The target is a bacterial DUF3052 domain-containing protein. Its site is a mostly helical surface, where small and aliphatic side chains lie alongside a tyrosine and several polar or charged residues. The binder is a nanobody (VHH).

Target sequence: MQTAGYSGTPLAKKLGIKAGFKVMLVNAPEYYPDLFTDLPPDIVFVNDAHQLKDLIHIFVDDKAGYLAQLPLIKTQIVQNGSIWVSWPKKASKIKTDITEDVIRNYALQTGLVDVKVCAVNEVWSALKLVIRLADRK

Starting nanobody: EVQLVESGGGLVQPGGSLTLSCAASGFSDRLVLMAWYRQAPGKKRELVAYITDHGSTKYMKSVKGRFTISRDNAKNSVYLQMNSLRAEDTAVYYCAAITEKSLTLYWGQGTLVTVSS

In silico complex, binder last:
């Protein structure tokens, strides 16, 4: 597999993962750690509701799951943090009703804006969501 | 005015069963999704299960095989049958619904489930 982890820009750099980040994974594939050649030191994987995260990476394969989860995870990032939403590429042949447009439109409704798209691997695309700069405290 | 009203919470022994119910009223839009969430003290609110208006269901891994979500579209009601309850299932359980046209998320008030011997 030659996607984010073996050629081009390394995946952690694409996702903006930095040393010491608090990171939450939601529905991530079991091979998630294997996607990285460049994972920075001192990453803390957290699920604790009291800890705000620098980055949340959620994997969704249907619209209903995305709609149900985004309002919860939005409240759990720091003001300059990010949420990456991954959904299946059409080439993956996973049947899905979720698309980049669905992700963007609902995110805007909940007060987030999309700023970047990338491939995670041959199965998953990802869209980066952030709190609008003007809405940050 | 729109409402989601949960019922059926309570104290139950480990290994026991409990059925939660949620009645939706006052909605003029079709409910594209109804769902159960839960929040244990000191933990994030998490999705437990959802059911779409076409009957598709999904469950969090730790409850799959033990919990069953079902929906009565004529009554705008959703149910959660919880079997083989464990101490870690202790939480406030919230009903939620998403409207078809505006995709607006509505929450119920929550019902407490305590699993303790």
């Amino acid at each position: 597999m030659q996607t984010a982890g073996y050629s081009g820009t390394p995946l952690a750099k694409k996702l903006g993962i930095k040393a010491g980040f608090k990171v939450m994974l939601v529905n991530a594939p079991e091979y998630y750690p294997d996607l990285f050649t460049d994972l920075p030191p001192d990453i803390v994987f957290v699920n604790d509701a009291h800890q705000l995260k620098d980055l949340i990476h959620i994997f969704v394969d249907d619209k209903a799951g995305y709609l149900a989860q985004l309002p919860l995870i939005k409240t759990q990032i720091v003001q300059n943090g990010s949420i990456w939403v991954s959904w299946p590429k059409k080439a993956s042949k996973i049947k899905t009703d979720i698309t980049e447009d669905v992700i963007r439109n609902y995110a805007l409704q909940t007060g987030l804006v999309d700023v970047k798209v990338c491939a995670v691997n041959e199965v998953w695309s990802a869209l980066k969501l952030v709190i609008r700069l003007a809405d940050r405290k | 005015e729109v409402q989601l009203v949960e019922s059926g919470g309570g104290l139950v022994q480990p290994g026991g069963s409990l059925t939660l119910s949620c009645a939706a009223s006052g909605f003029s839009d079709r409910l594209v999704l109804m769902a159960w969430y839960r929040q244990a003290p000191g933990k994030k609110r998490e999705l437990v299960a959802y059911i779409t208006d076409h009957g598709s269901t999904k469950y969090m891994k730790s409850v799959k095989g033990r919990f069953t979500i079902s929906r009565d579209n004529a009554k705008n009601s959703v149910y959660l049958q919880m079997n083989s309850l464990r101490a870690e299932d202790t939480a406030v359980y919230y009903c939620a619904a998403i409207t078809e046209k505006s995709l607006t998320l509505y929450w119920g008030q929550g019902t407490l489930v305590t699993v303790s011997s």

At the outset, the nanobody's framework covers target A68 and L72, CDR1 touches target A64, CDR2 reaches target D61 and D62, and CDR3 lies against target L67, P71, Y106 and Q109. All structures and effects on binding are computed predictions rather than measurements. Each trial makes substitutions in the best nanobody so far, called the template.

Trial 1 introduces Y50N/L103H, and the modelled interaction gets much weaker. In the template, Y50 hydrogen-bonds to target D62 and covers A64 and G65, while binder L103 rests against target L67 and Y106. Both replacements offer less nonpolar surface, which may matter here, but the variant cannot be placed reliably on the target.

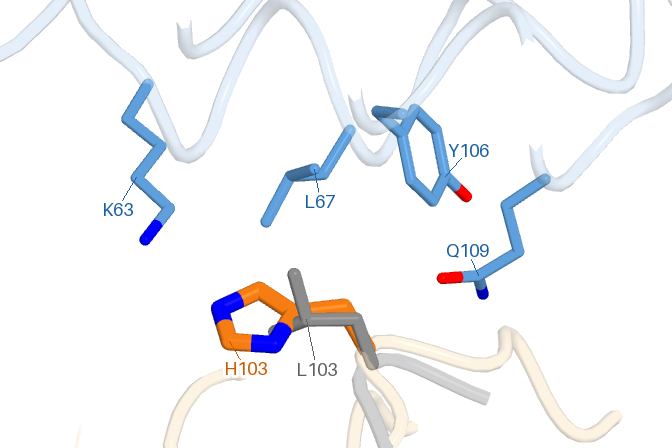
L103H overlaid on the template's pose, with the old side chain gray, the new one orange, and target K63, L67, Y106 and Q109 blue. Only one of the repeated predictions is pictured each time, with dashes for its possible hydrogen bonds; only those that persist from model to model count as bonds in the text.

With I98F/L103Q/T104N in trial 2, the predicted interaction weakens. F98 keeps the contact with target L67 and adds A68, but Q103 only grazes target Y106 and Q109, without the leucine's packing or its backbone hydrogen bond to Q109. N104 finds no lasting partner. The extra phenylalanine contact apparently cannot offset these losses.

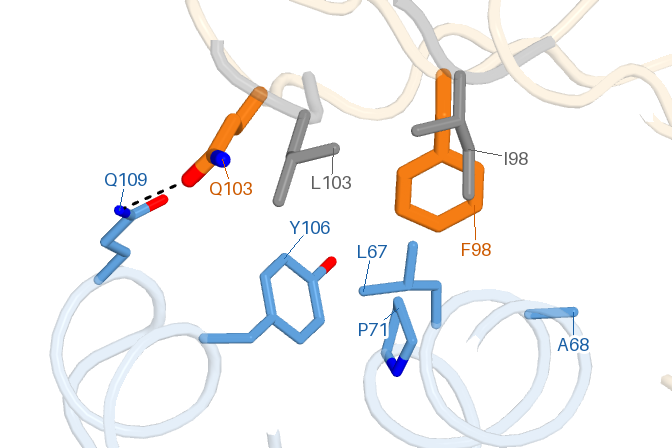
I98F/L103Q beside target L67, A68, P71, Y106 and Q109.

Trial 3, L103I/T104H, makes the modelled interaction far weaker. Isoleucine is still hydrophobic but branches closer to the backbone, so it may fit differently against target L67 and Y106. Histidine enlarges a residue that only brushed target Q109. No dependable pose is available to separate these effects.

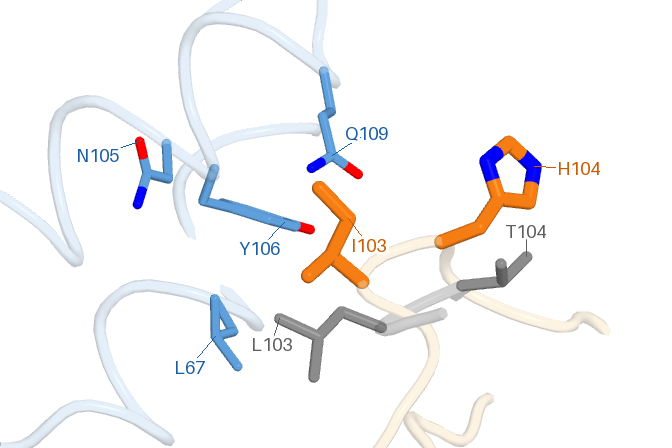
L103I/T104H with target L67, N105, Y106 and Q109.

In trial 4, L33D/S102T greatly weakens the predicted interaction. Binder L33 originally touches target A64, and an aspartate would plausibly pay to shed water against that methyl group. Binder S102 bonds to target Q109 through its backbone, which threonine could also do, although the variant's placement is uncertain.

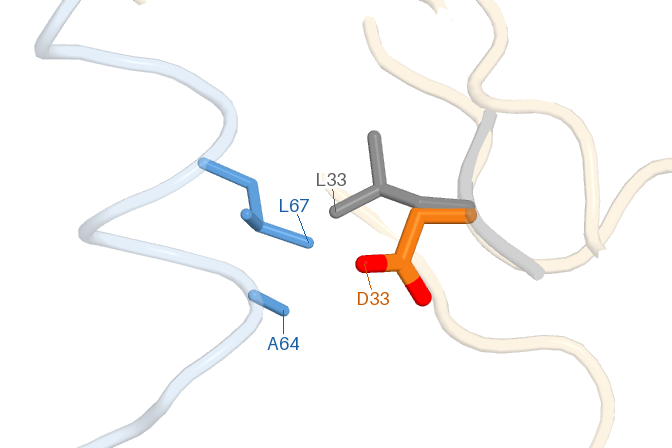
L33D superimposed on the template's pose near target A64 and L67.

Y50I/K58Y follows in trial 5, and the modelled interaction becomes much weaker. The pair removes the hydroxyl available to target D62 and the positive charge that forms a salt bridge with target D61. Leaving this acidic edge without partners is a possible cause, but no trustworthy complex emerges.

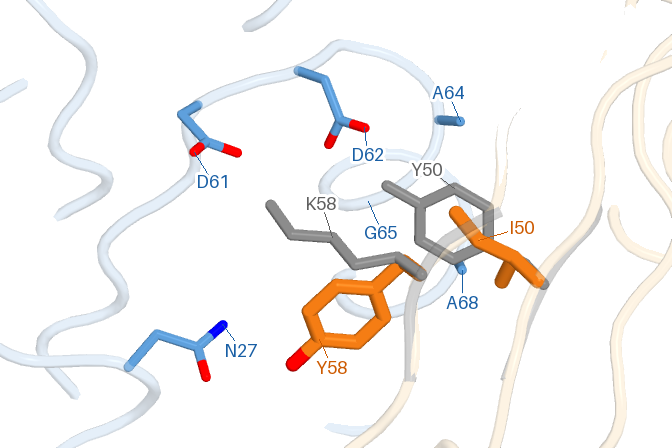
Y50I/K58Y laid onto the template's pose, with target residues including D61, D62, A64 and G65.

Trial 6 combines Y50L/I98V, and the computed interaction weakens sharply. Leucine cannot reproduce the tyrosine's hydrogen bond to target D62, and valine shortens the side chain that meets target L67. Trimming both may leave too little support in this template, though the new contacts cannot be established.

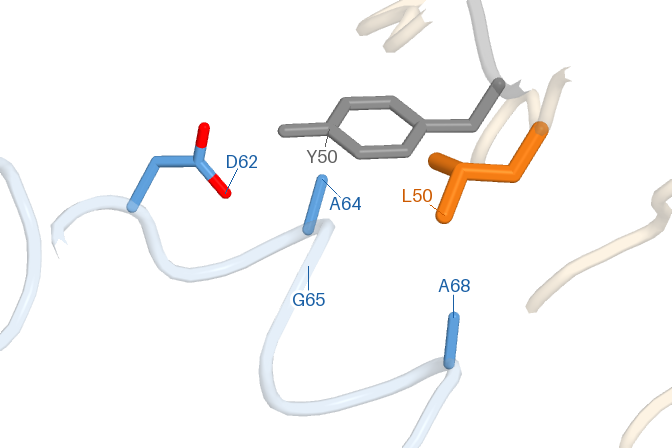
Y50L near target D62, A64, G65 and A68.

After K58G/I98P/L103G in trial 7, the modelled interaction is far weaker. The glycines remove side chains that engaged target D61, L67 and Y106, and proline replaces another partner of target L67. Glycine's flexibility and proline's rigidity could also reshape CDR3, but the binding geometry is unresolved.

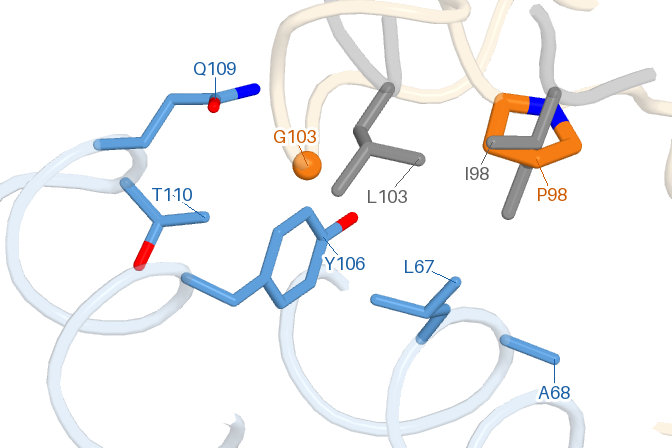
I98P/L103G on the template's pose, beside target L67, A68, Y106, Q109 and T110.

Trial 8 introduces H54S/S102T, and the modelled interaction gets stronger. Neither residue at binder position 54 makes steady contact, and T102 keeps the serine's backbone hydrogen bond to target Q109. Binder K44 loses its contact with target Q76, so the contacts do not explain the gain. Both substitutions enter the template.

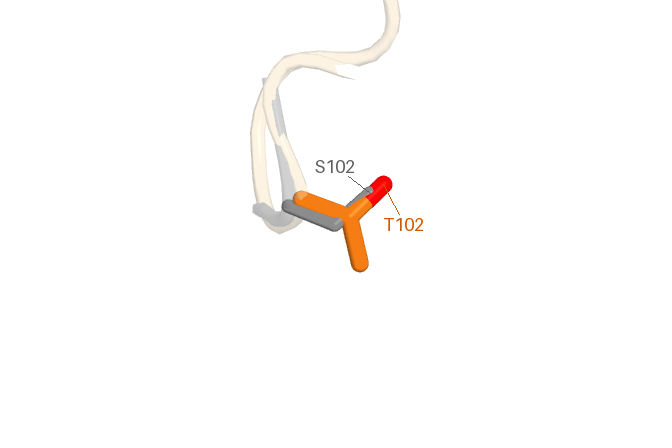
S102T, with no target residue near enough to be drawn.

With Y50S/I98W in trial 9, the predicted interaction is essentially unchanged. S50 gives up the tyrosine's contacts with target D62, A64 and G65. The large W98 spreads over target L67, A68 and Y106 and hydrogen-bonds to Y106, which binder L103 no longer lies against. Gains in one loop may balance losses in the other, and the template is kept.

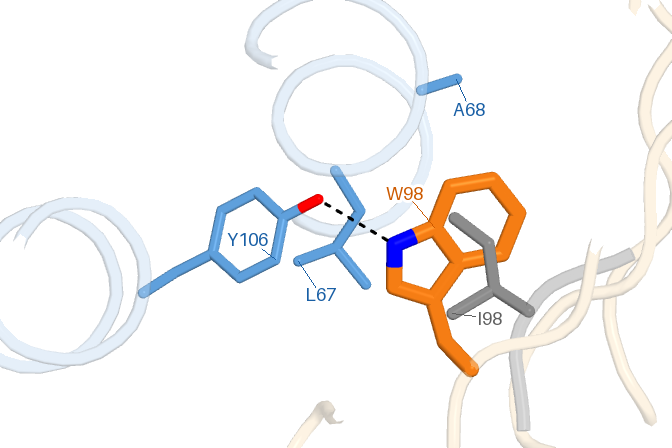
I98W with target L67, A68 and Y106.

Trial 10, Y50M/L105P, leaves the modelled interaction much weaker. Methionine lacks the tyrosine's capacity to bond to target D62 and the G65 backbone. Proline replaces a leucine resting on target P71 and constrains the CDR3 backbone. Either could contribute, since no reliable pose distinguishes them.

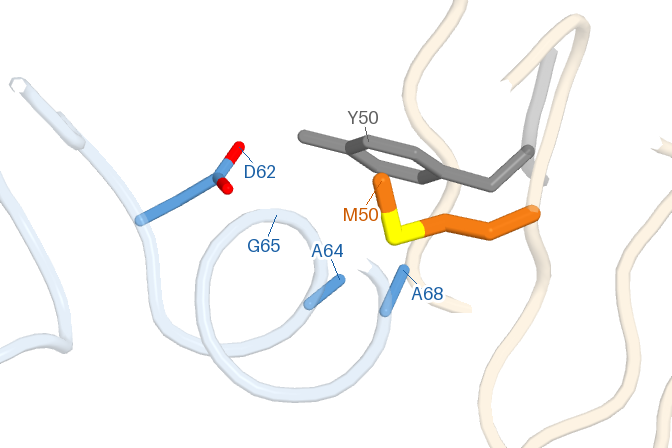
Y50M beside target D62, A64, G65 and A68.

In trial 11, Y50F/K58V makes the predicted interaction far weaker. F50 covers target A64, G65 and A68 but forms neither of the tyrosine's hydrogen bonds, and V58 loses the salt bridges to target D61 and D62. Binder L103 also leaves target L67. Retaining the ring seems insufficient when both polar partners of the acidic edge disappear.

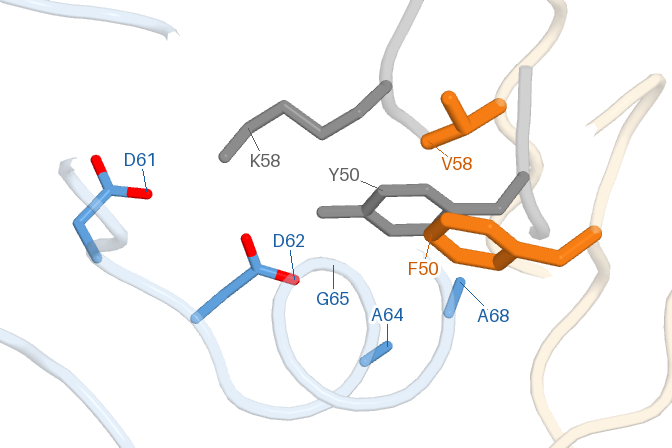
Y50F/K58V with target D61, D62, A64, G65 and A68.

Trial 12 brings Y50H/T102K/L103Y, and the modelled interaction weakens greatly. Y103 retains packing against target L67 and Y106 and adds a hydrogen bond to target K63. However, the backbone bonds to target Q109 vanish, H50 makes no bond to target D62, and binder K58 parts from target D61. One new polar link probably does not repay losses at both ends of the site.

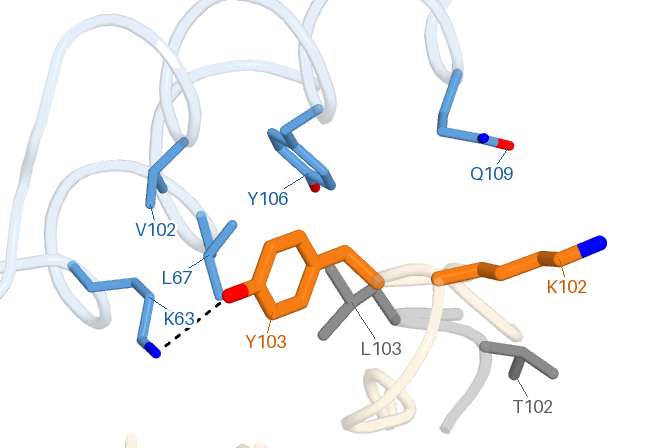
T102K/L103Y among target K63, L67, V102, Y106 and Q109.

V32E/I98V/L105E, in trial 13, strengthens the modelled interaction. Whereas V32 had no stable partner, E32 reaches target K63, albeit near the like charge of target D97. V98 touches target Y106 as well as L67, and E105 exchanges target P71 for packing and a hydrogen bond with Y106. Elsewhere, binder K44 gains a backbone bond to target H50, while binder Y50 loses its hydrogen bonds. The benefit cannot be assigned to one substitution, and all three are carried forward.

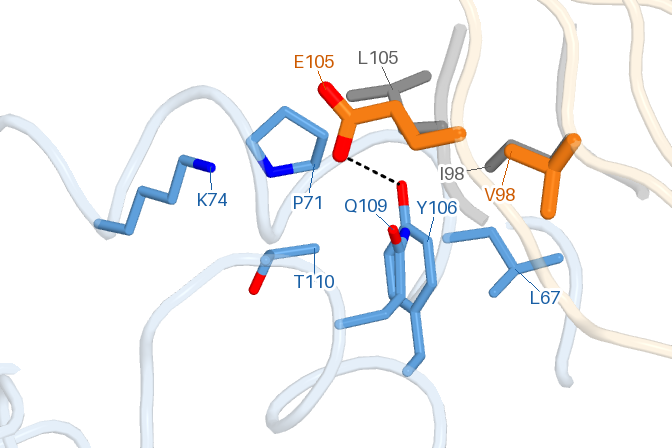
I98V/L105E, with the old binder laid onto the new pose, near target residues including L67, P71 and Y106.

Trial 14 applies Y50A/V98Y, and the predicted interaction becomes much weaker. A50 scarcely reaches target A64, where tyrosine covered A64, G65 and A68, and Y98 meets target P71 instead of L67 and Y106. The nanobody shifts, taking its E32 away from target K63 and its Y37 off target L72. Shrinking one side chain while enlarging the other may upset how it sits.

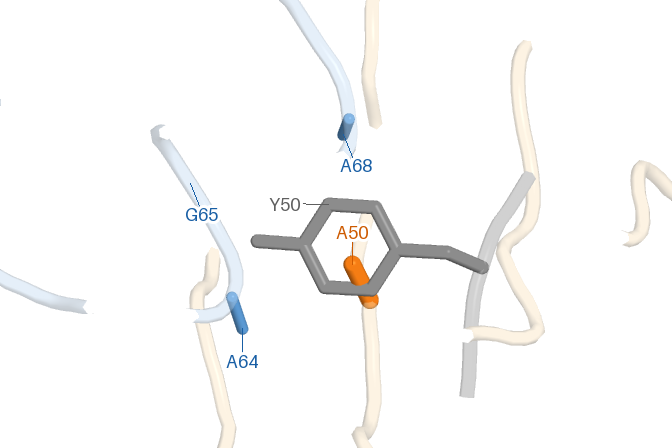
Y50A near target A64, G65 and A68.

With Y50L/E105L in trial 15, the modelled interaction gets stronger. L50 keeps only target A64 from the tyrosine's footprint, the restored L105 trades target Y106 for P71, and binder K58 gains a salt bridge to target D62. Leucine plausibly suits the nonpolar alanine and proline surfaces, and this variant becomes the template. It contains Y50L/I98V, the pair that fared poorly in trial 6, so their effect evidently depends on the surrounding sequence.

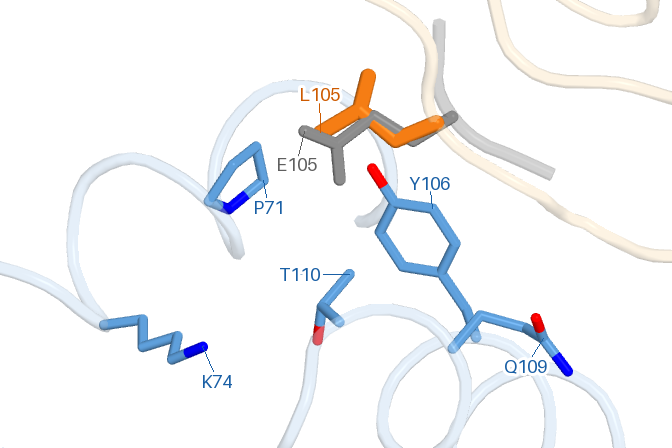
E105L beside target P71, K74, Y106, Q109 and T110.

In trial 16, L50Y/T104R leaves the predicted interaction about as strong as before. Y50 adds contacts with target G65 and A68, and R104 lies against target Q109 while preserving the hydrogen bond that threonine makes to it in this template. Binder K58, however, loses its salt bridge to target D62, perhaps cancelling the added packing. Neither substitution is retained.

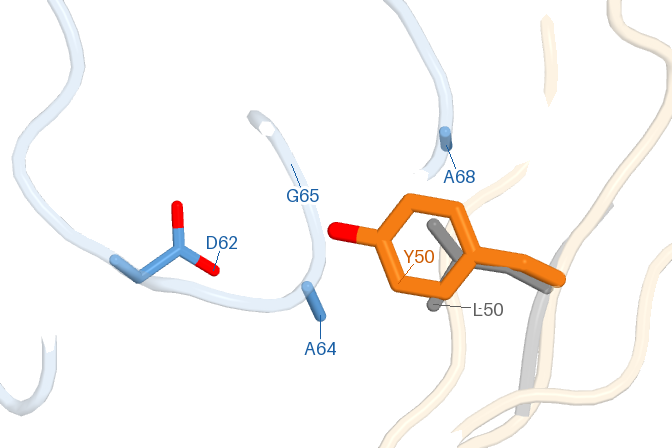
L50Y with target D62, A64, G65 and A68.

The best design overall is that of trial 15, which differs from the start by V32E/Y50L/H54S/I98V/S102T. Its interface is confidently predicted, and its modelled interaction is far stronger than that of the starting nanobody.

Final nanobody: EVQLVESGGGLVQPGGSLTLSCAASGFSDRLELMAWYRQAPGKKRELVALITDSGSTKYMKSVKGRFTISRDNAKNSVYLQMNSLRAEDTAVYYCAAVTEKTLTLYWGQGTLVTVSS

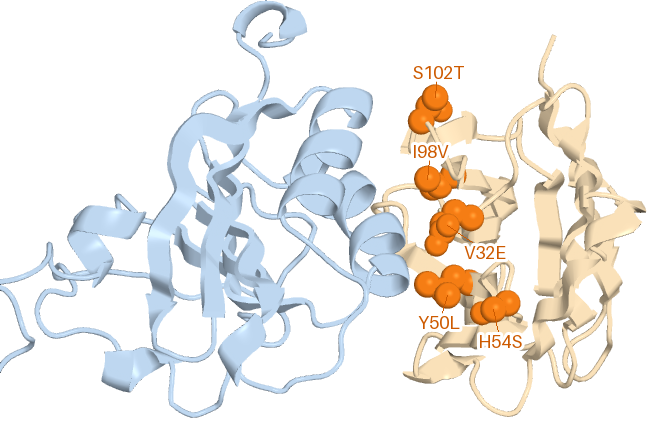
The final complex, with the target pale blue, the binder pale orange, and side chains that differ from the start as orange spheres.

For this target, the predictions favor a nonpolar core with polar partners at its edges. Binder L33, Y37 and L47 together cover target L67, A68 and L72, with Y37 also bonding to the A68 backbone. In CDR3, aliphatic side chains are favored: V98 against target Y106, L103 against target V102 and Y106, and L105 against target P71. Around this core, binder E32 and K58 supply opposite charges for target K63 and D62, binder T104 bonds to target Q109, and binder K44 makes a backbone bond with target H50. Binder position 50 accommodates leucine or tyrosine over target A64, depending on its neighbors, and S54 and T102 are favored together for reasons the contacts leave open.

The predictions argue against placing an acid at binder position 33, stripping the target's acidic edge of its partners, or putting proline or glycine at the CDR3 positions where they were tried. Every variant that replaces binder L103 or K58 has a weaker modelled interaction, so both are best kept. Because substitutions always came in groups, these preferences apply most securely to the combinations described.